Q: The target is a DUF1311 domain-containing protein from Silanimonas sp.: MVRILVPLLLCAAFAPGSTSASDRQFTSCMHRAGGITLEMLNCIGQAQERAEARLATTLSKAIGSLSPSRHDSLGDAQRAWLAYRRAHCGFLADPEGGTSASLVSADCWLSLTQERVAFLDTLVDHSTVLLR

The starting binder is a nanobody, numbered sequentially along its chain: QVQLVESGGGLVQAGGSLRLSCAASGRTSNIRYMGWFRQAPGKERDIVAAIMRGPPVTYYADSVKGRFTISRDNAKNTVYLQMNSLKPEDTAVYYCNALVRPSGSDDQYDSWGQGTQVTVSS

Where do they meet?

A: On a mostly helical surface. The binder's CDR2 lies against target Thr37, Leu41, Gln48, Ser102, Ser105, Ala106 and Trp109, while CDR1 and CDR3 reach Leu38, Asn42, Gln46 and Glu49. Every structure and binding outcome here comes from computation, not measurement. Each step makes substitutions in the template, the best binder so far, and is compared with it.

Q: Binder Pro56 rests on target Trp109, and Val57 on target Ser102, Ser105 and Ala106. Is binding lost with Pro56Ile and Val57Asn?

A: Yes, predicted binding declines sharply, with no reliable pose. Losing proline's rigidity or valine's nonpolar surface could be responsible.

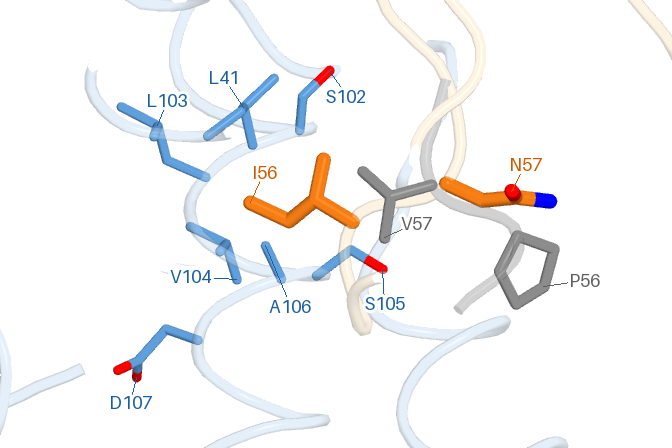
Pro56Ile and Val57Asn, overlaid on the earlier pose near target Ser102, Ser105 and Ala106, with old side chains gray, new ones orange and target residues blue. Throughout, dashed lines are the polar contacts of just the one model drawn; a bond that most other predictions lack is treated as absent in the text.

Q: Binder Arg101 lies against target Gln46. Should Arg101Ala, with Pro56Gly beside target Trp109, go into affinity maturation?

A: No; the pair seems to undermine predicted binding badly, leaving the placement uncertain. Both remove contact surface, and glycine may also slacken the loop.

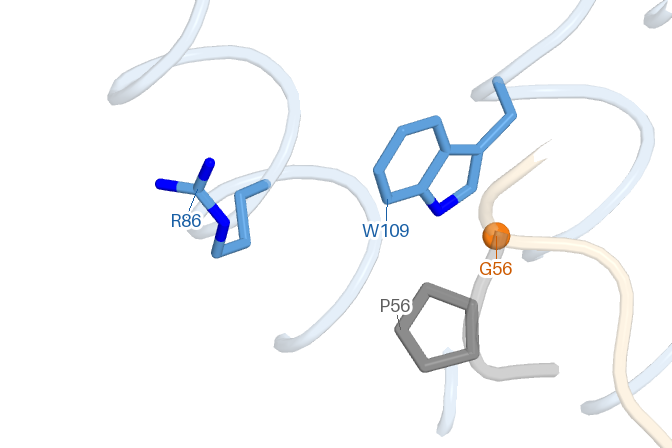
Pro56Gly near target Arg86 and Trp109.

Q: Binder Tyr59, in CDR2, covers target Thr37 and Leu41. Predict the consequence of Tyr59Arg.

A: Probably much weaker engagement. No convincing complex emerges, perhaps because a flexible, charged chain replaces a flat ring poorly against leucine.

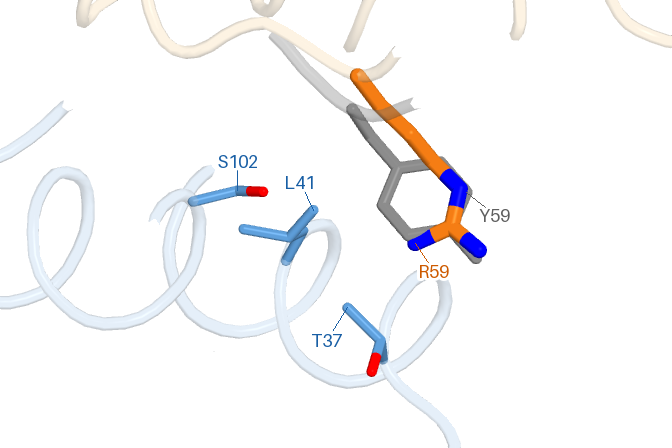
Tyr59Arg near target Thr37, Leu41 and Ser102.

Q: Choose one label for Tyr59Asn, on that same patch: beneficial, detrimental, or neutral.

A: Detrimental, strongly so in the prediction, with no dependable pose. Asparagine is likely too short and polar to cover the patch.

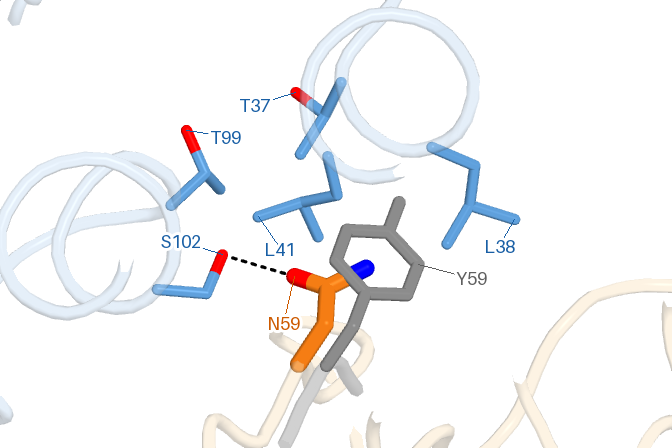
Tyr59Asn near target Thr37, Leu38 and Leu41.

Q: How would Tyr59Ser, which keeps a hydroxyl there, change engagement?

A: It greatly weakens predicted engagement, and the binder finds no clear position. A hydroxyl without the ring appears insufficient.

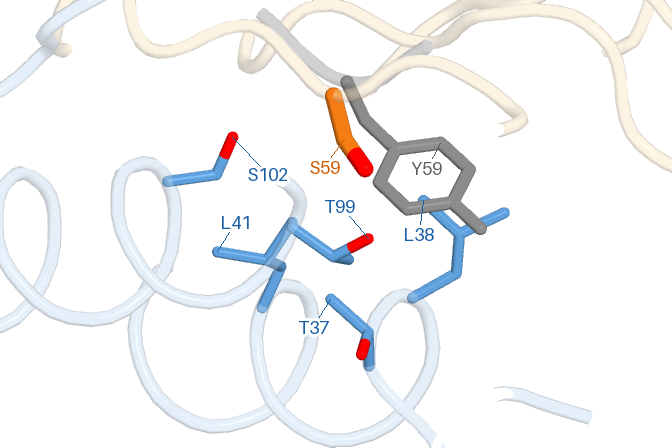
Tyr59Ser near target Thr37, Leu41 and Thr99.

Q: Binder Pro55 touches target Gln48 and Trp109. Could Pro55Ala, with Tyr59Phe over target Leu41, cost some grip?

A: Yes, the modelled grip loosens greatly and the pose becomes doubtful. The ring survives, so the smaller residue 55 or the missing hydroxyl may be responsible.

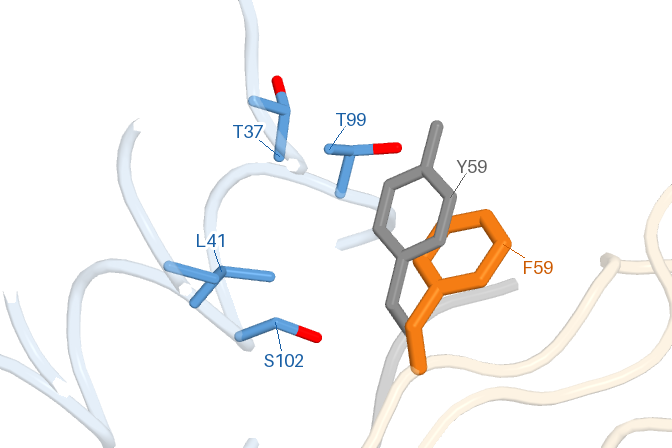
Tyr59Phe near target Thr37, Leu41 and Ser102.

Q: Binder Met52, in CDR2, grazes target Leu41 and Gly45; Gln108, in CDR3, hydrogen-bonds to target Asn42. Is binding lost with Met52Leu and Gln108Glu?

A: No, predicted binding gains greatly, and this becomes the template. Leu52 packs against Leu41, and Glu108 hydrogen-bonds to both Asn42 and Gln46. Binder Tyr33 gains contact with Asn42 as Leu99 withdraws. Branched leucine may fit more snugly, and a carboxylate suits amide donors, but their contributions cannot be separated.

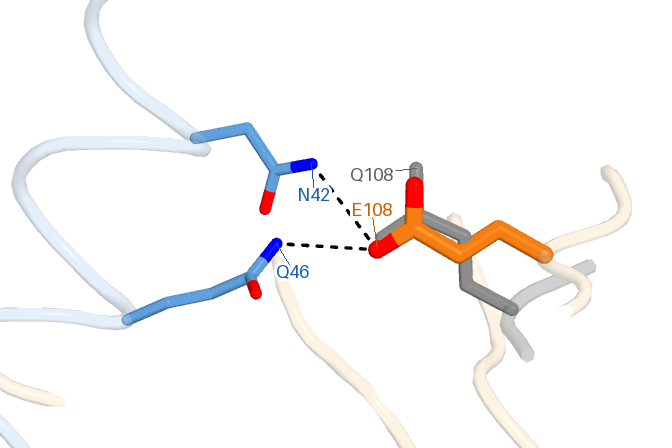
Gln108Glu near target Asn42 and Gln46.

Q: Binder Leu52 now sits on target Leu41, and Pro55 on Gln48 and Trp109. Should Leu52Glu and Pro55Met go into maturation?

A: No; they seem to undermine computed binding severely, with no trustworthy pose. A charge pressed against leucine is a plausible cause, though not isolated.

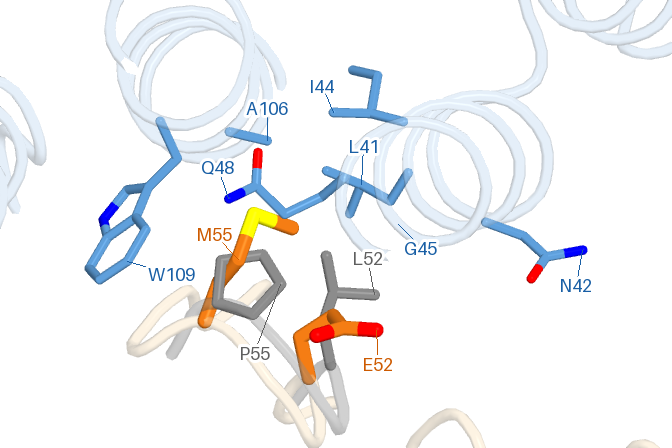
Leu52Glu and Pro55Met near target Leu41, Gln48 and Trp109.

Q: In CDR3, binder Leu99 brushes target Asn42, while Glu108 bonds to Asn42 and Gln46. Predict the consequence of Leu99Glu and Glu108Arg.

A: Probably much weaker engagement. Arg108 forms a salt bridge with target Glu39 but abandons both amides. Glu99 hydrogen-bonds to Asn42 yet sits near Glu39, where repulsion may add to the cost.

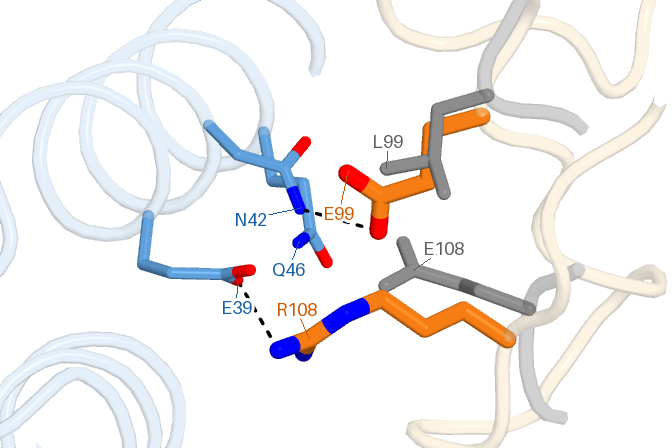
Leu99Glu and Glu108Arg near target Glu39, Asn42 and Gln46.

Q: With binder Val57 on target Ser102, Ser105 and Ala106, and Glu108 on those amides, which label fits Val57Thr plus Glu108Gln?

A: Detrimental, by a wide predicted margin, with the placement unresolved. Both preserve shape, suggesting that valine's nonpolar character, glutamate's charge, or both matter.

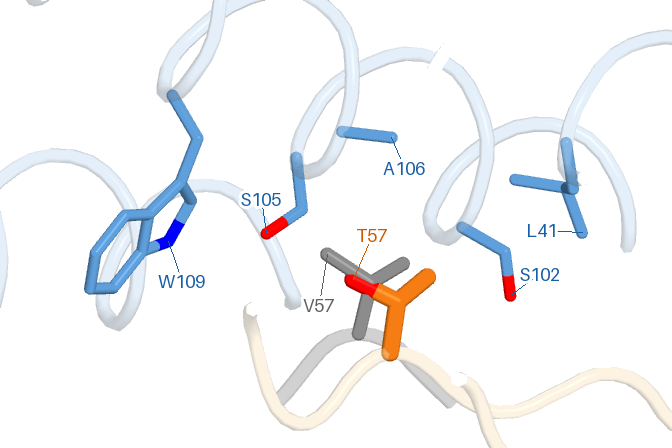
Val57Thr near target Ser102, Ser105 and Ala106.

Q: Binder Ala50, in CDR2, just reaches target Leu38. How would Ala50Trp change engagement?

A: It weakens predicted engagement drastically, and no credible pose remains. There is probably no room for so large a ring.

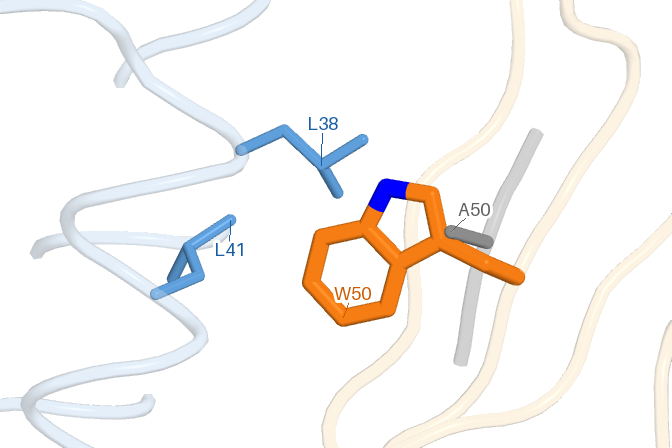
Ala50Trp near target Leu38 and Leu41.

Q: Could Pro55Val, where the binder's proline meets target Gln48 and Trp109, cost some grip?

A: No, the predicted grip plainly tightens, and this becomes the template. Val55 keeps those contacts and adds Gly45 and Ala106, apparently filling the space between these small residues better. Elsewhere, binder Arg32 hydrogen-bonds to target Asn42, Tyr33 does so to Glu39, and Ala50 settles against Leu38.

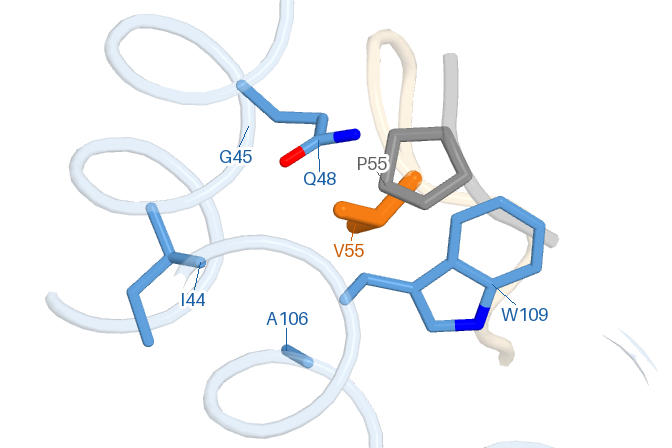
Pro55Val near target Gly45, Gln48, Ala106 and Trp109.

Q: Binder Leu52 touches target Leu38 and Leu41, and its neighbour Arg53 forms a salt bridge with target Glu49. Is binding lost with Leu52Gln and Arg53Phe?

A: Yes, predicted binding falls steeply. Gln52 only skims Leu41 and Gly45, Phe53 has no lasting contact, and the recent Arg32, Tyr33 and Ala50 gains vanish. Lost nonpolar packing or the lost bridge could explain it.

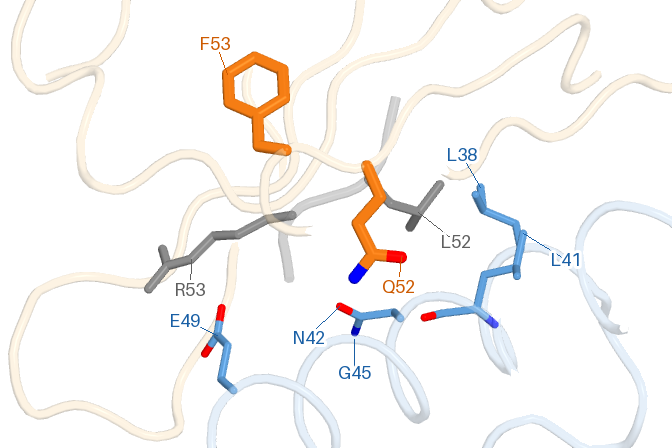
Leu52Gln and Arg53Phe near target Leu38, Leu41 and Glu49.

Q: Binder Val55 nestles among target Gly45, Gln48, Ala106 and Trp109; Tyr59 covers Thr37, Leu41 and Thr99. Should Val55Thr and Tyr59Asp go into maturation?

A: No; predicted binding suffers badly, with no firm pose. Both put polar groups into packed positions, and removing the ring at 59 may be enough alone.

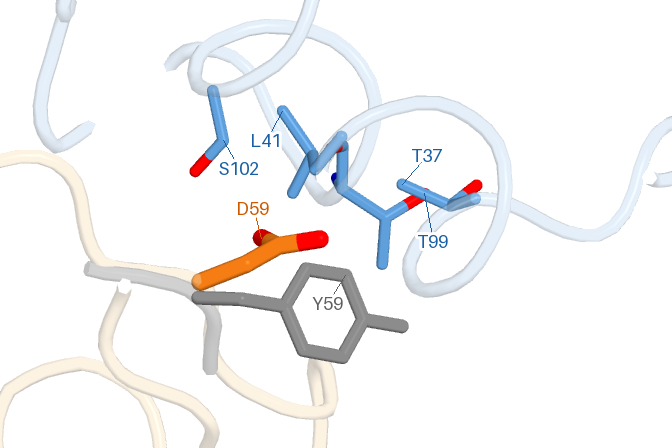
Tyr59Asp, overlaid on the earlier pose near target Thr37, Leu41 and Thr99.

Q: Binder Gly54 grazes target Gly45, Gln48 and Glu49. Predict the consequence of Gly54Ala with Val55Met in the adjoining hollow.

A: Probably no real change in engagement, so the template stays. Ala54 packs against those residues, and Met55 against Ile44, Gln48, Ala106 and Trp109. Losing the same Arg32, Tyr33 and Ala50 contacts may offset this. Methionine's tolerance here points toward Leu52Glu as the earlier problem.

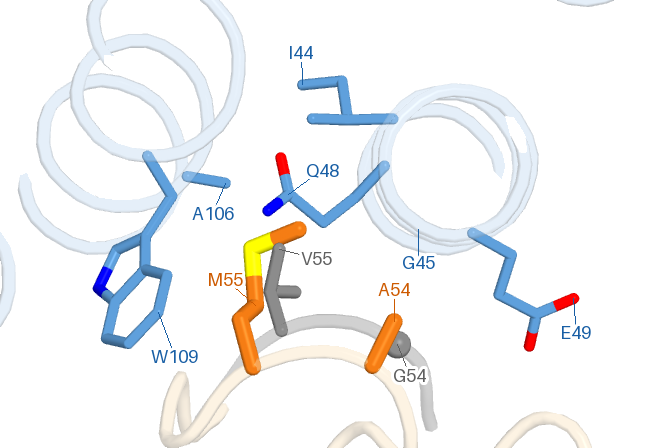
Gly54Ala and Val55Met near target Ile44, Gly45, Gln48 and Trp109.

Q: Binder Arg53 pairs with target Glu49, while Pro102, in CDR3, has no regular contact. Which label fits Arg53Phe with Pro102Arg?

A: Beneficial, plainly so in the prediction, and this becomes the template. Neither new residue holds a steady contact. The salt bridge goes, as do the Arg32–Asn42 and Tyr33–Glu39 hydrogen bonds and Leu52's contact with Leu38, so contacts do not explain the gain. It does suggest that Leu52Gln drove the earlier loss involving Phe53.

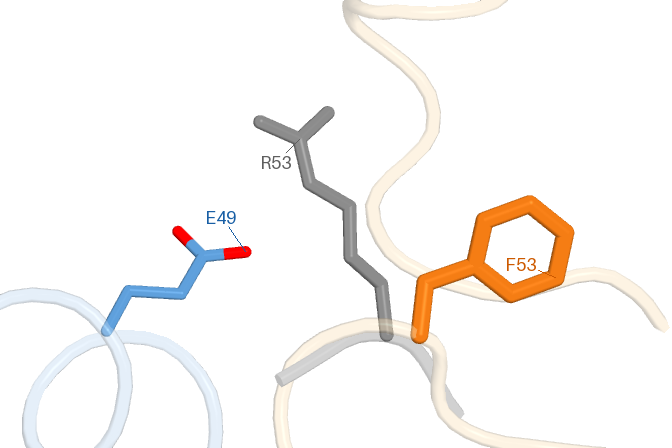
Arg53Phe near target Glu49.

Q: Binder Tyr33, in CDR1, lies on target Leu38 and Asn42, and Tyr59 on Thr37 and Leu41. How would Tyr33Trp and Tyr59Phe change engagement?

A: They plainly weaken predicted engagement. Trp33 keeps the same partners, and Phe59 adds Leu38 and Thr99, so the contacts offer no clear reason. Extra bulk or the missing hydroxyls might matter.

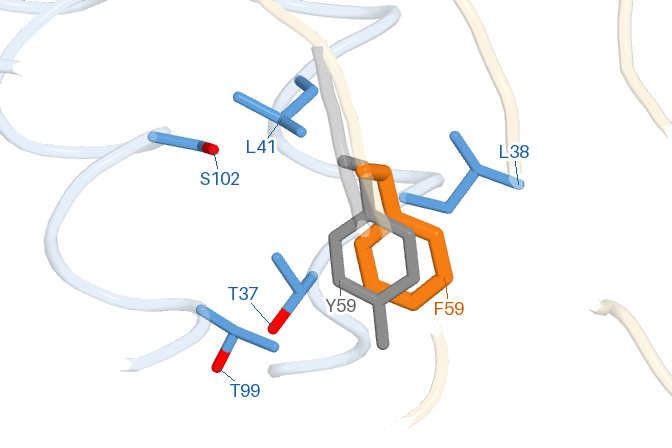
Tyr59Phe near target Thr37, Leu38, Leu41 and Thr99.

Q: Binder Asp106, in CDR3, only brushes target Gln25. Could Asp106Asn, with Tyr33Asn at target Leu38 and Asn42, cost some grip?

A: Yes, the modelled grip loosens greatly. Asn106 still brushes Gln25, while Asn33 hydrogen-bonds to Asn42 but leaves Leu38. Binder Tyr59 picks up Leu38, yet the Ala50–Leu38, Val55–Ala106 and Glu108–Asn42 contacts disappear. Losing the ring at 33 is the likelier cause.

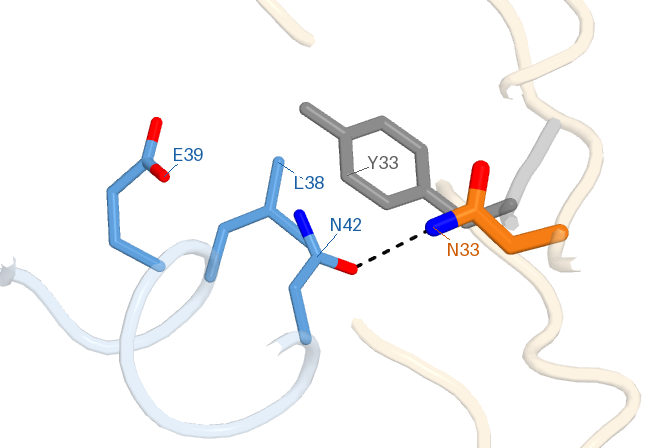
Tyr33Asn near target Leu38, Glu39 and Asn42.

Q: Which design is best overall?

A: The one carrying Met52Leu, Arg53Phe, Pro55Val, Pro102Arg and Gln108Glu, predicted to bind far better than the start, with a confidently modelled interface: QVQLVESGGGLVQAGGSLRLSCAASGRTSNIRYMGWFRQAPGKERDIVAAILFGVPVTYYADSVKGRFTISRDNAKNTVYLQMNSLKPEDTAVYYCNALVRRSGSDDEYDSWGQGTQVTVSS

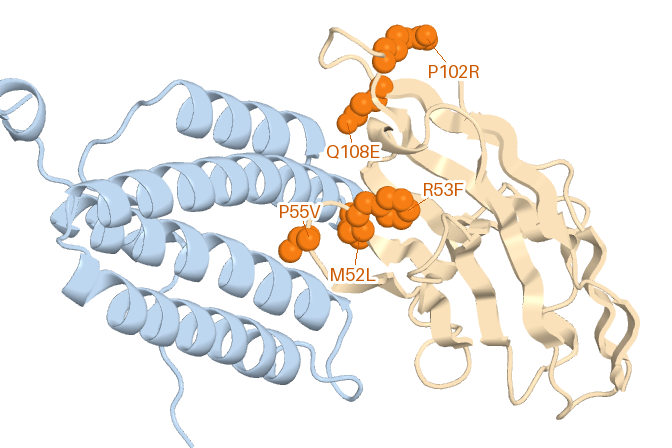
The final complex, target pale blue and binder pale orange, with side chains that differ from the start as orange spheres.

Q: What does this target want from a binder?

A: The predictions favor nonpolar cover for target Leu38 and Leu41, from binder Tyr33, framework Ile47, a small Ala50, Leu52 and Tyr59. They favor valine at 55 and the original Pro56 against target Trp109, with Val57 on Ser105 and Ala106.

Hydrogen bonds complete the modelled interface: binder Glu108 to target Asn42 and Gln46, Arg32 to Gln46, Thr58 through a backbone bond to Ser102, and framework Lys65 to the backbone of Gly98. The Arg53 salt bridge appears dispensable.

The predictions disfavor bulk at 50 and losing the ring at 59. On evidence from paired substitutions, they also disfavor polar side chains at 52, 55 and 57, and replacing Tyr33, Pro56 or Glu108.